# Antibody Fv variants against a Bradyrhizobium helix-turn-helix regulator

The target is a helix-turn-helix transcriptional regulator from Bradyrhizobium, or possibly one domain of it. Its site spans helices and adjoining loops, and the binder is a 232-residue antibody Fv.

Target sequence: MIDGGALDDASVAALADRLGVSSRHLARLFERYVGASPQQVAKTRRVQRAKRLLDETTEPLAQIAYRAGFGSVRQFNAAFRELYGRSPSSIRHRLKVFA

Starting design: VH: QVQLVQSGAEVKKPGASVKVSCKASGYTFTDHFLHWVRQAPGQGLEWVGWILPDSGAHFYAQKFRGRVTMTRDTSISTAYMELSRLRSDDTAVYYCARLAINDDPDDPGYWGRGTLVTVSS VL: QAVLTQPPSVSGAPGQRVTISCTGSSSNGGVSMFVHWYQQLPGTAPKLLIYGTSNRPSGVPDRFSGSKSGTSASLAITGLQAEDEADYYCQSTDTKPNDGVFGGGTQLTVL

Predicted starting complex, target first:
Amino acid sequence: MIDGGALDDASVAALADRLGVSSRHLARLFERYVGASPQQVAKTRRVQRAKRLLDETTEPLAQIAYRAGFGSVRQFNAAFRELYGRSPSSIRHRLKVFA
Amino acid sequence: QVQLVQSGAEVKKPGASVKVSCKASGYTFTDHFLHWVRQAPGQGLEWVGWILPDSGAHFYAQKFRGRVTMTRDTSISTAYMELSRLRSDDTAVYYCARLAINDDPDDPGYWGRGTLVTVSS
Amino acid sequence: QAVLTQPPSVSGAPGQRVTISCTGSSSNGGVSMFVHWYQQLPGTAPKLLIYGTSNRPSGVPDRFSGSKSGTSASLAITGLQAEDEADYYCQSTDTKPNDGVFGGGTQLTVL
């Protein structure tokens, strides 16, 4: 089962090393069995982590980006918009309007 | 080359304030978290907080809330940390740093050389 | 509520292998932990040794390696040399503010 711990962002390079394969070979395995590159899977998991923090906390967006493992807020906003179709701030603004 | 150049050593009395500066170069200053970390003599690293220079957003370790203020001047790519109501146990080297965050080689950690702040009566 | 725990000291003879543990609690609702390692030589600022749990930046010898299992990370140093005598800190970015960003540090003594 590839759940949380085996393919988190911290383990992508470690997984290739432990399997004794190159990064290119690991990418081929991911494309074959997962349908996405290891880098894309890792990025998606960081955004999903951010979404959980957004839903579960009232922390400021910069803190959420930091805790989700984004090195820049621009990268965070872009990746979040790519996956969810809207900015992190717009999700909080909509919740505020309905509350 | 990424550089974080810090202001010089400070000697302060208890009850005073100190403001340490950190001038960044070699990267887009506004795009990255900048951390402050201190180290008392013979002790470990103690995280003080971070600032995101683009917005001025900041987050302080709970131990320092109410005494620390982090600011920046984006026109000169400089971050500041001010610590007020100084005590003798605030004596430490204060570092500014970009800390490593994930496995992306574009986000390696970089540290200033530190600023010694000595608080003595 | 991740708390990064390191042994306060480790020692080894030249040529030996030592490991330094960094154990965090990825308690309920937490995200997976990235672990980074810094080396601090006496009188100097910390230097990045390992990022993203297992990656070496340019210039770090391959006798330094990092790994992770669950909430526990490990720094391994093989072929121990006198210049490896330093303090080593683990660091994480996914901890809450009150849980600390750094482990307590490990003093490595080369015998």
């Amino acid at each position: 089962m590839i759940d949380g711990g085996a393919l988190d962002d911290a383990s992508v390079a470690a997984l290739a090393d432990r399997l004794g394969v190159s990064s290119r070979h690991l990418a081929r395995l991911f494309e074959r069995y997962v349908g996405a590159s290891p880098q894309q899977v890792a990025k998606t998991r960081r955004v999903q982590r951010a979404k959980r923090l957004l839903d579960e906390t009232t922390e400021p967006l910069a803190q959420i980006a930091y805790r989700a493992g984004f090195g820049s807020v621009r990268q965070f906003n872009a990746a979040f918009r790519e996956l969810y179709g809207r900015s992190p701030s717009s999700i909080r603004h909509r919740l505020k309007v309905f509350a | 080359q990424v550089q974080l150049v810090q202001s010089g050593a400070e000697v302060k009395k208890p009850g005073a304030s100190v403001k340490v500066s950190c001038k960044a170069s070699g990267y887009t200053f506004t795009d990255h978290f900048l951390h402050w970390v201190r180290q008392a003599p013979g002790q470990g690293l103690e995280w003080v907080g971070w600032i995101l220079p683009d917005s001025g957003a900041h987050f302080y370790a709970q131990k320092f809330r109410g005494r620390v203020t982090m600011t920046r001047d984006t026109s000169i790519s400089t971050a500041y940390m001010e610590l007020s109501r100084l005590r003798s146990d605030d004596t430490a080297v204060y570092y500014c740093a970009r800390l490593a965050i994930n496995d992306d080689p574009d986000d390696p950690g970089y540290w200033g050389r530190g600023t010694l702040v000595t608080v003595s009566s | 509520q991740a708390v990064l725990t390191q042994p306060p000291s480790v020692s080894g003879a030249p040529g030996q292998r030592v490991t330094i543990s960094c154990t965090g609690s990825s308690s309920n609702g937490g995200v997976s932990m990235f672990v980074h390692w810094y080396q601090q030589l006496p009188g100097t600022a910390p230097k990045l040794l390992i990022y993203g749990t297992s990656n070496r930046p340019s210039g770090v010898p391959d006798r330094f390696s990092g790994s992770k299992s669950g909430t526990s990370a490990s720094l391994a140093i093989t072929g121990l040399q006198a210049e490896d005598e330093a303090d080593y800190y683990c660091q994480s970015t996914d901890t809450k503010p009150n849980d600390g960003v750094f482990g307590g540090g490990t003093q490595l003594t080369v015998l």

Structures and binding outcomes alike rest on computation, not measurement. Binder residues are marked HC (heavy chain) or LC (light chain), and unmarked residues are the target's. Numbering is sequential along each chain.

At the start, mostly aromatic binder side chains cover helical Ala62, Gln63 and Tyr66, while HC loops reach Gly69, Gly71, Val73 and Arg74. Each candidate is made from and compared with the parent, the best design so far.

## LC asparagine 98 to alanine and LC aspartate 99 to arginine

In this model, LC asparagine 98 to alanine with LC aspartate 99 to arginine appears to improve binding. Neither original CDR-L3 residue makes steady contact, whereas LC Ala98 rests against Gln63 and Arg67, and LC Arg99 grazes Tyr66. Elsewhere, HC Ile101 trades Gly71 for Tyr66, and HC Asp103 meets Ser11. A methyl group may fit closely against the helix, but neither edit is isolated. This candidate becomes the parent.

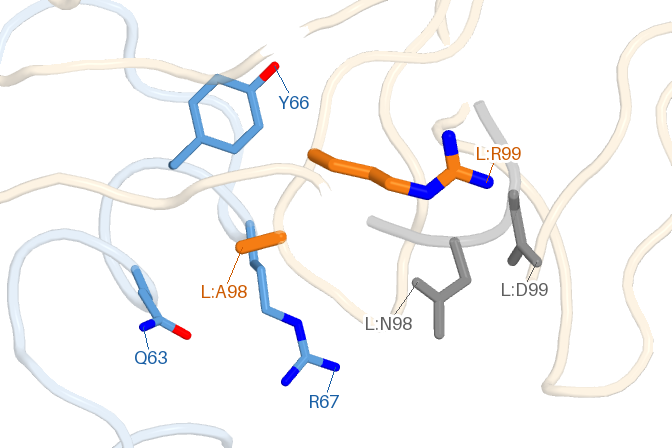
LC asparagine 98 to alanine and LC aspartate 99 to arginine near Gln63, Tyr66 and Arg67, overlaid on the new pose, with old side chains gray, new ones orange and target residues blue. Dashes in these pictures mark polar contacts in a single prediction; a bond that most other predictions lack is treated as absent in the text.

## LC alanine 98 to tyrosine and LC glycine 100 to tyrosine

Under LC alanine 98 to tyrosine and LC glycine 100 to tyrosine, predicted affinity moves sharply downward. In the parent, LC Ala98 adjoins Gln63 and Arg67, and the LC Gly100 backbone hydrogen-bonds to Tyr66. Aromatic rings may overcrowd this close approach, though the candidate cannot be placed reliably on the target.

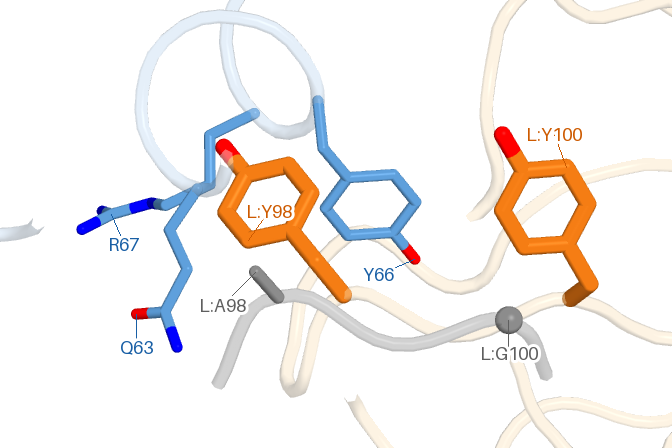
LC alanine 98 to tyrosine and LC glycine 100 to tyrosine, with Gln63, Tyr66 and Arg67.

## HC tryptophan 50 to phenylalanine and HC phenylalanine 59 to tyrosine

The computed verdict on HC tryptophan 50 to phenylalanine with HC phenylalanine 59 to tyrosine is strongly detrimental. In the parent's CDR-H2, HC Trp50 spans Ala62, Gln63 and Tyr66, and HC Phe59 lies against Gln63. No dependable pose emerges. The smaller ring, the added hydroxyl or both could be responsible.

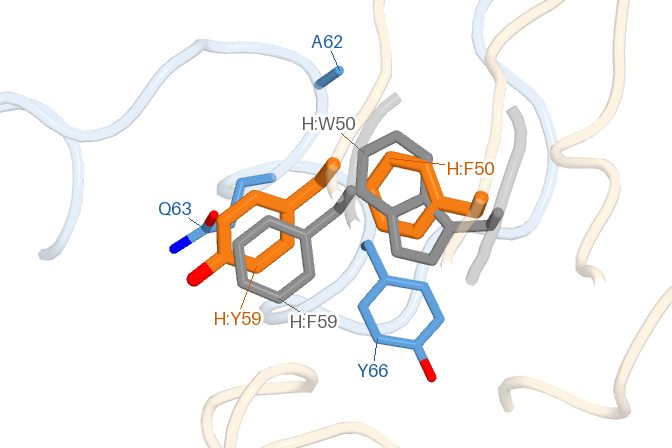
HC tryptophan 50 to phenylalanine and HC phenylalanine 59 to tyrosine, with Ala62, Gln63 and Tyr66.

## LC phenylalanine 34 to tyrosine

LC phenylalanine 34 to tyrosine raises predicted affinity. The original CDR-L1 ring sits against Ala10 and Ser11, while tyrosine contacts Asp9 and Ala10 and hydrogen-bonds to Arg46. Its hydroxyl plausibly supplies the gain by giving that arginine a polar partner, although HC Asp103 loses contact with Ser11. The edit is carried forward.

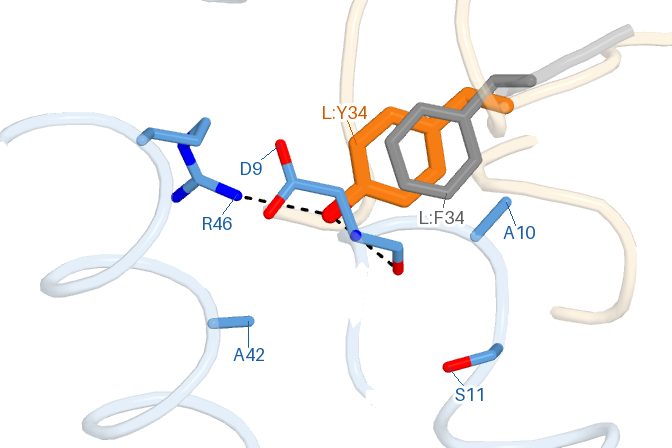
LC phenylalanine 34 to tyrosine, with Asp9, Ala10, Ser11 and Arg46.

## HC asparagine 102 to histidine

The model suggests that HC asparagine 102 to histidine leaves affinity far lower than before. This CDR-H3 asparagine leans on Arg46 and hydrogen-bonds to the Gly69 backbone. A bulkier imidazole may fail to reproduce the amide's geometry, but the candidate's placement is too uncertain to tell.

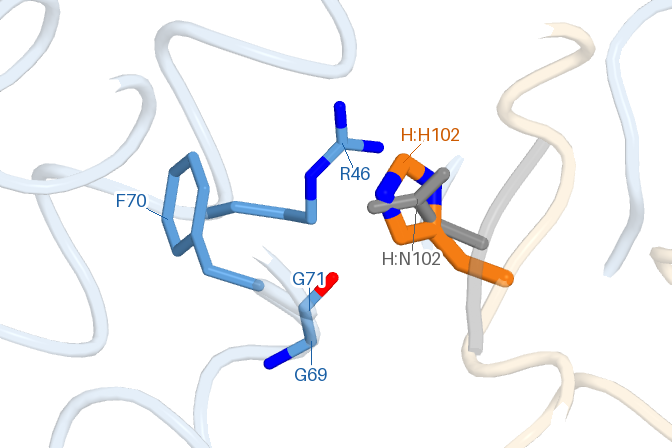
HC asparagine 102 to histidine, with Arg46, Gly69, Phe70 and Gly71.

## HC histidine 35 to glutamine and LC threonine 53 to methionine

For HC histidine 35 to glutamine with LC threonine 53 to methionine, binding is expected to deteriorate greatly. HC His35 contacts Tyr66 in the parent, while LC Thr53 in CDR-L2 has no consistent partner. Lost ring packing is a plausible cause, but the edits are paired and their new contacts are unresolved.

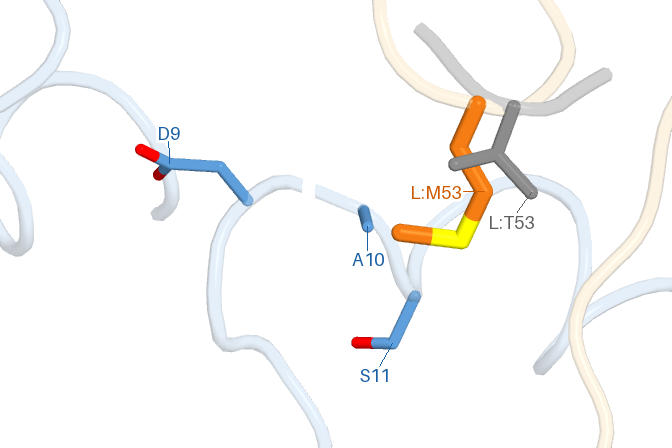
LC threonine 53 to methionine, overlaid on the parent's pose, with Asp9, Ala10 and Ser11.

## HC aspartate 31 to tyrosine and HC phenylalanine 59 to glutamine

In this model, HC aspartate 31 to tyrosine with HC phenylalanine 59 to glutamine appears to leave binding much weaker. HC Asp31 in CDR-H1 forms a salt bridge with Arg74 and a backbone hydrogen bond with Val73. The candidate lacks both that charge and the ring beside Gln63, and has no trustworthy pose. Either loss could matter.

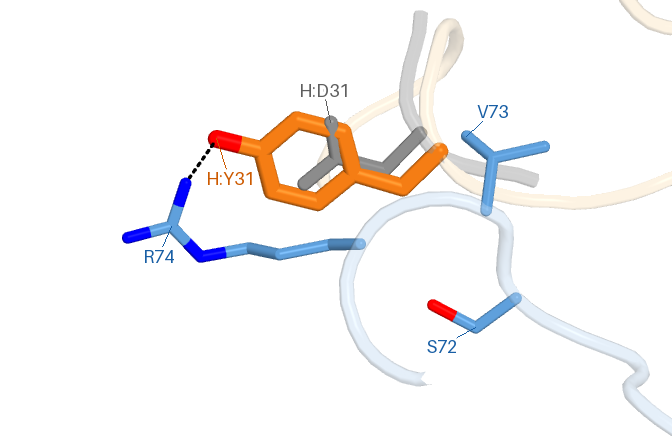
HC aspartate 31 to tyrosine, with Ser72, Val73 and Arg74.

## LC glycine 29 to serine

Under LC glycine 29 to serine, predicted affinity hardly moves. This CDR-L1 position makes no lasting target contact with either residue, so the added hydroxyl presumably has nothing on the target to engage. The edit is not kept.

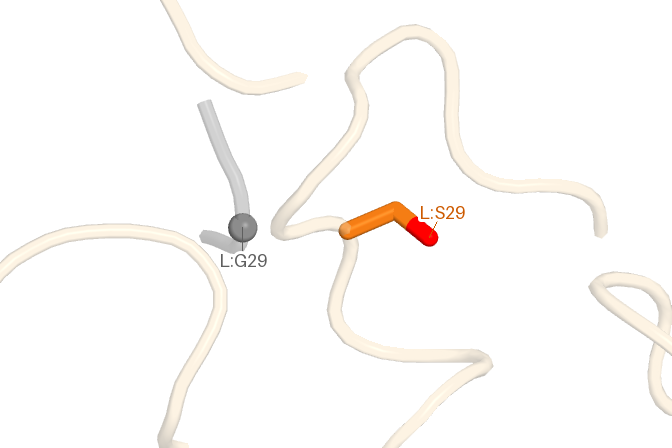
LC glycine 29 to serine, overlaid on the new pose, with no target residue close enough to draw.

## LC tyrosine 34 to histidine and LC lysine 96 to aspartate

LC tyrosine 34 to histidine with LC lysine 96 to aspartate is computed to be highly detrimental. LC His34 still contacts Asp9 and Ala10 but lacks the hydrogen bond to Arg46, and LC Asp96 loses lysine's faint contact with Arg67. LC Thr95 also loses its bond to Arg67, HC Phe33 its bond to Gly71, and LC Ala98 its contact with Gln63. These losses may outweigh an added contact between HC Ile101 and Gly71, though neither edit can be singled out.

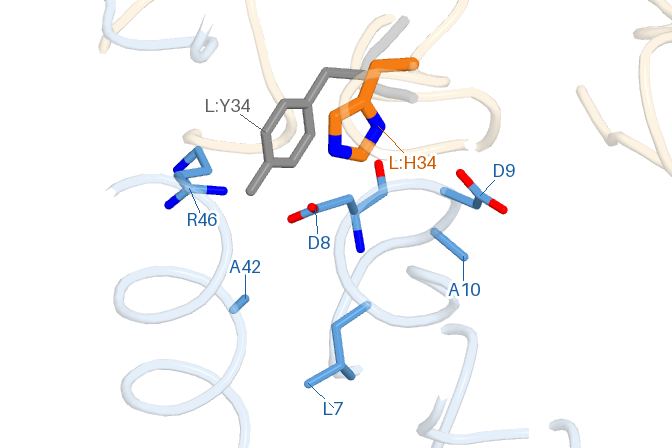
LC tyrosine 34 to histidine, with Asp9, Ala10 and Arg46.

## HC phenylalanine 33 to leucine

HC phenylalanine 33 to leucine lowers predicted affinity steeply. This CDR-H1 residue lies against Tyr66 and Gly71, and its backbone hydrogen-bonds to that of Gly71. Leucine yields no reliable complex, suggesting that hydrophobicity alone cannot replace the flat aromatic face.

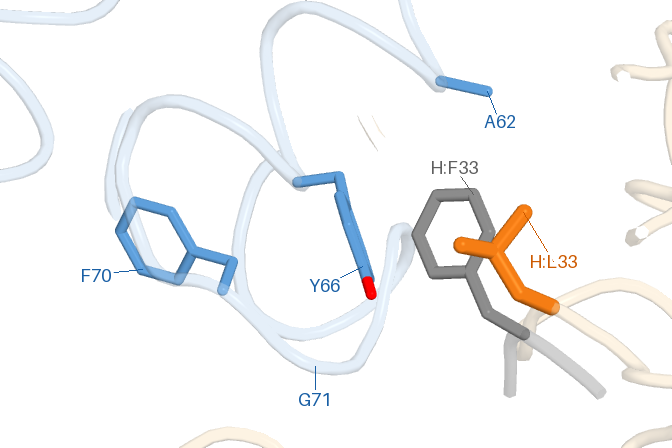
HC phenylalanine 33 to leucine, with Ala62, Tyr66, Phe70 and Gly71.

## HC tryptophan 50 to tyrosine

The model suggests that HC tryptophan 50 to tyrosine leaves affinity much lower. The parent's indole covers Ala62, Gln63 and Tyr66, whereas tyrosine's contacts cannot be assigned. A single ring is probably too small for this helical surface, which also fits the earlier paired edit to phenylalanine.

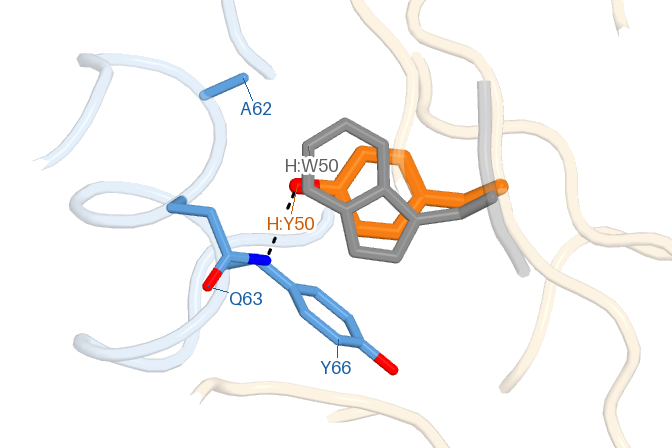
HC tryptophan 50 to tyrosine, with Ala62, Gln63 and Tyr66.

## HC leucine 52 to valine and HC alanine 57 to threonine

For HC leucine 52 to valine with HC alanine 57 to threonine, modelled binding deteriorates severely. In CDR-H2, HC Val52 keeps leucine's contact with Val73, and HC Thr57 presses against Ala62, which alanine only brushes. HC Asp31 gains a backbone hydrogen bond to Ser72, and HC Phe33 reaches Val73. These contacts do not explain the decline.

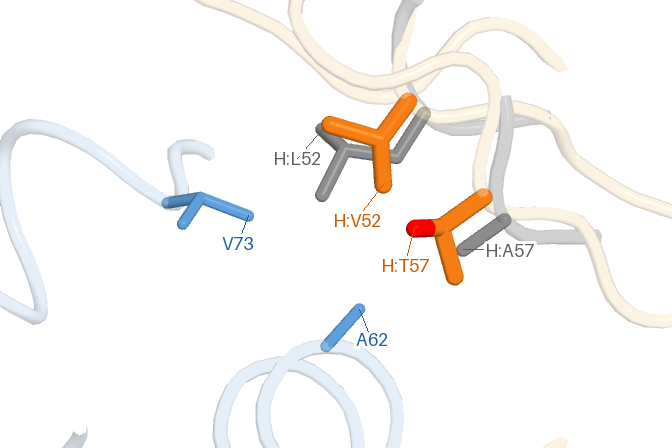
HC leucine 52 to valine and HC alanine 57 to threonine, with Ala62 and Val73.

## HC aspartate 107 to glutamine

In this model, HC aspartate 107 to glutamine appears to strengthen binding. The CDR-H3 aspartate skims Gly71 and Ser72, while glutamine makes no persistent contact. Nearby, HC Asp104 gains a salt bridge with Arg46. The benefit may therefore be indirect, with one less negative charge letting this acidic loop settle differently. This candidate becomes the parent.

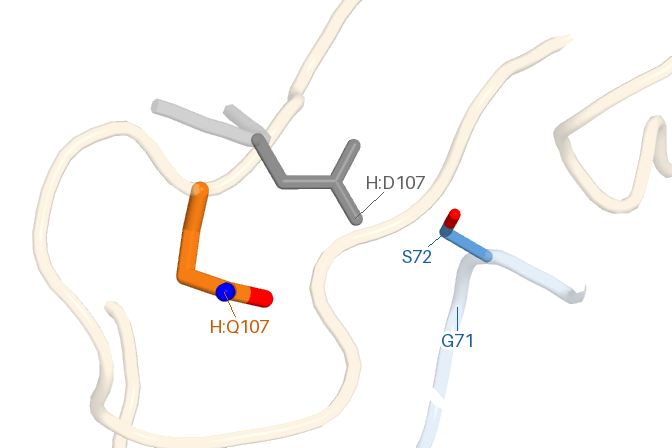
HC aspartate 107 to glutamine, with Gly71 and Ser72.

## LC asparagine 55 to leucine

Under LC asparagine 55 to leucine, computed affinity stays about level. The CDR-L2 asparagine grazes Ser11 and Ala13. Leucine sits more fully against Ser11, but LC Ser54 loses its hydrogen bond to that residue, so the changes may cancel. The parent is retained.

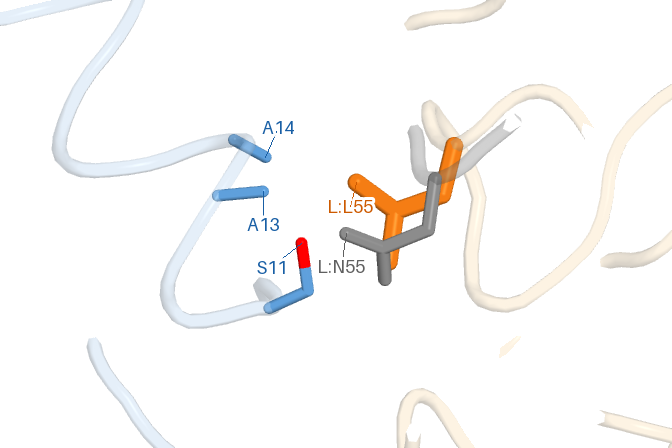
LC asparagine 55 to leucine, with Ser11, Ala13 and Ala14.

## LC alanine 98 to tryptophan

The predicted verdict on LC alanine 98 to tryptophan is detrimental. Alanine's contacts with Gln63 and Arg67 disappear, tryptophan finds no stable partner, and the binder shifts. HC Trp50 gains a hydrogen bond to Gln63, and LC Met33 meets Arg46 and Arg49. However, the CDR-H1 backbone bonds to Gly71 and Val73 break, and HC Ile101 leaves Tyr66. The indole seems too large for the original fit.

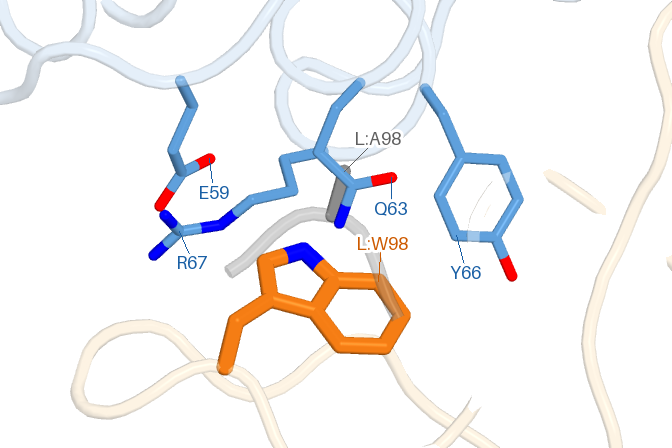
LC alanine 98 to tryptophan, overlaid on the new pose, with Gln63, Tyr66 and Arg67.

## HC phenylalanine 33 to leucine, alongside HC Gln107

Repeated on the newer parent, HC phenylalanine 33 to leucine again lowers predicted affinity sharply. Phenylalanine's contacts with Tyr66 and Gly71 give way to an uncertain pose, so the ring appears just as necessary in this background.

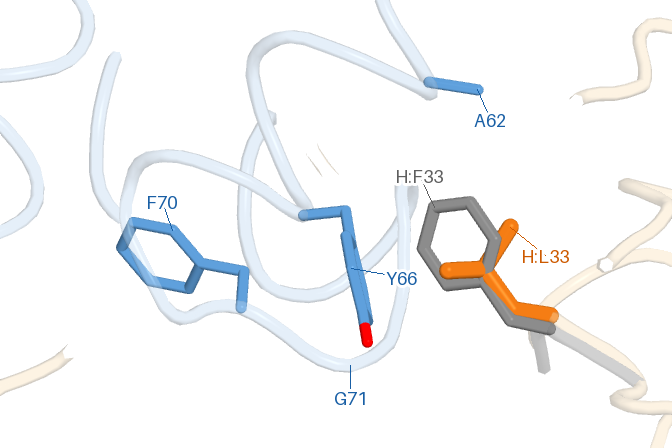
HC phenylalanine 33 to leucine, with Ala62, Tyr66, Phe70 and Gly71.

## HC isoleucine 101 to threonine

The model suggests that HC isoleucine 101 to threonine leaves affinity far lower. This CDR-H3 isoleucine nestles against Tyr66, Gly69, Phe70 and Gly71, while threonine only skims the loop residues. The binder moves, losing the HC Asp104 salt bridge to Arg46 and the LC Ser54 hydrogen bond to Ser11. A smaller, polar side chain probably underfills this largely nonpolar patch.

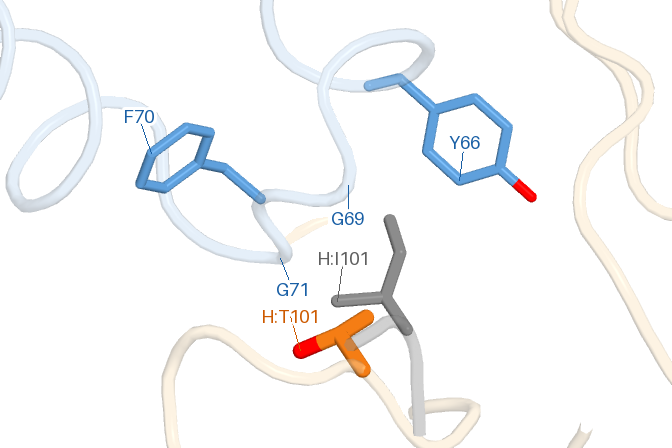
HC isoleucine 101 to threonine, with Tyr66, Gly69, Phe70 and Gly71.

## HC isoleucine 101 to valine and LC alanine 98 to leucine

For HC isoleucine 101 to valine with LC alanine 98 to leucine, binding is predicted to deteriorate greatly. HC Val101 keeps Phe70 and Gly71 but loses Tyr66 and Gly69, and LC Leu98 gives up Gln63 and Arg67. In the altered pose, LC Tyr34 gains packing against Arg46, while HC Phe33 loses its backbone bond to Gly71. Too little bulk at the first position, too much at the second, or both may be responsible.

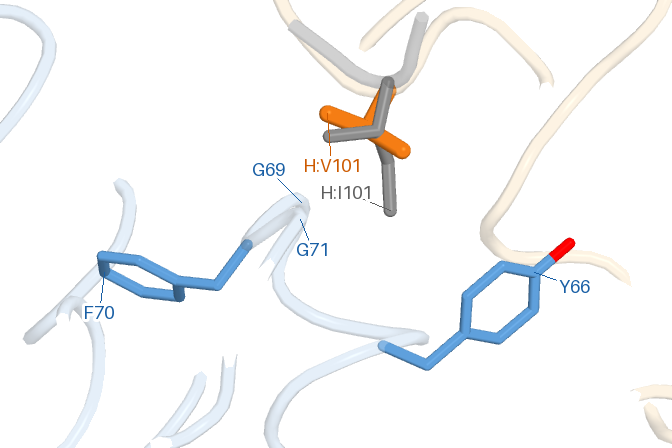
HC isoleucine 101 to valine, with Tyr66, Gly69, Phe70 and Gly71.

## Final design and target preferences

The best design overall combines LC asparagine 98 to alanine, LC aspartate 99 to arginine, LC phenylalanine 34 to tyrosine and HC aspartate 107 to glutamine. Its predicted binding ranks far above that of the start, with moderate confidence in the modelled interface.

Final design: VH: QVQLVQSGAEVKKPGASVKVSCKASGYTFTDHFLHWVRQAPGQGLEWVGWILPDSGAHFYAQKFRGRVTMTRDTSISTAYMELSRLRSDDTAVYYCARLAINDDPDQPGYWGRGTLVTVSS VL: QAVLTQPPSVSGAPGQRVTISCTGSSSNGGVSMYVHWYQQLPGTAPKLLIYGTSNRPSGVPDRFSGSKSGTSASLAITGLQAEDEADYYCQSTDTKPARGVFGGGTQLTVL

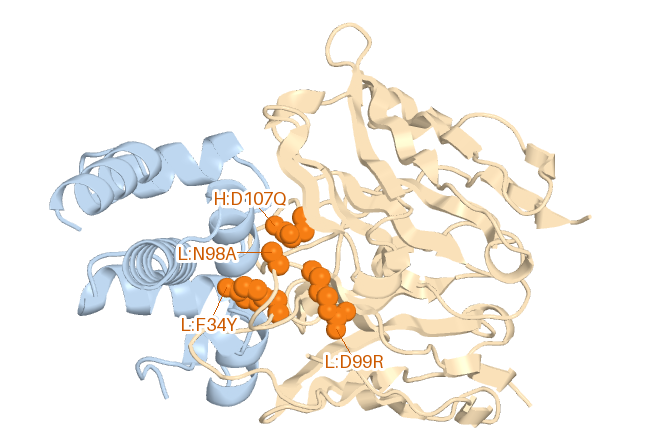
The whole final complex, with the target pale blue, the binder pale orange and side chains that differ from the start as orange spheres.

The predictions favor a closely fitted aromatic and hydrophobic surface around Tyr66 and the following loop: phenylalanine at HC 33, tryptophan at HC 50 and isoleucine at HC 101. HC His35, HC Leu52 and HC Phe59 also appear worth keeping, though they are edited only in pairs. Beside Gln63 and Arg67, a small residue is preferred at LC 98.

Around this core, the predictions favor polar partners for the target's arginines and backbone. Arg46 takes a hydroxyl from LC Tyr34 and carboxylates from HC Asp103 and HC Asp104, Arg74 pairs with HC Asp31, and the Gly69 backbone bonds to HC Asn102. Negative charge is not preferred everywhere, as glutamine outranks aspartate at HC 107. The changes to avoid are shrinking the core side chains, adding bulk at LC 98 and removing these polar partners.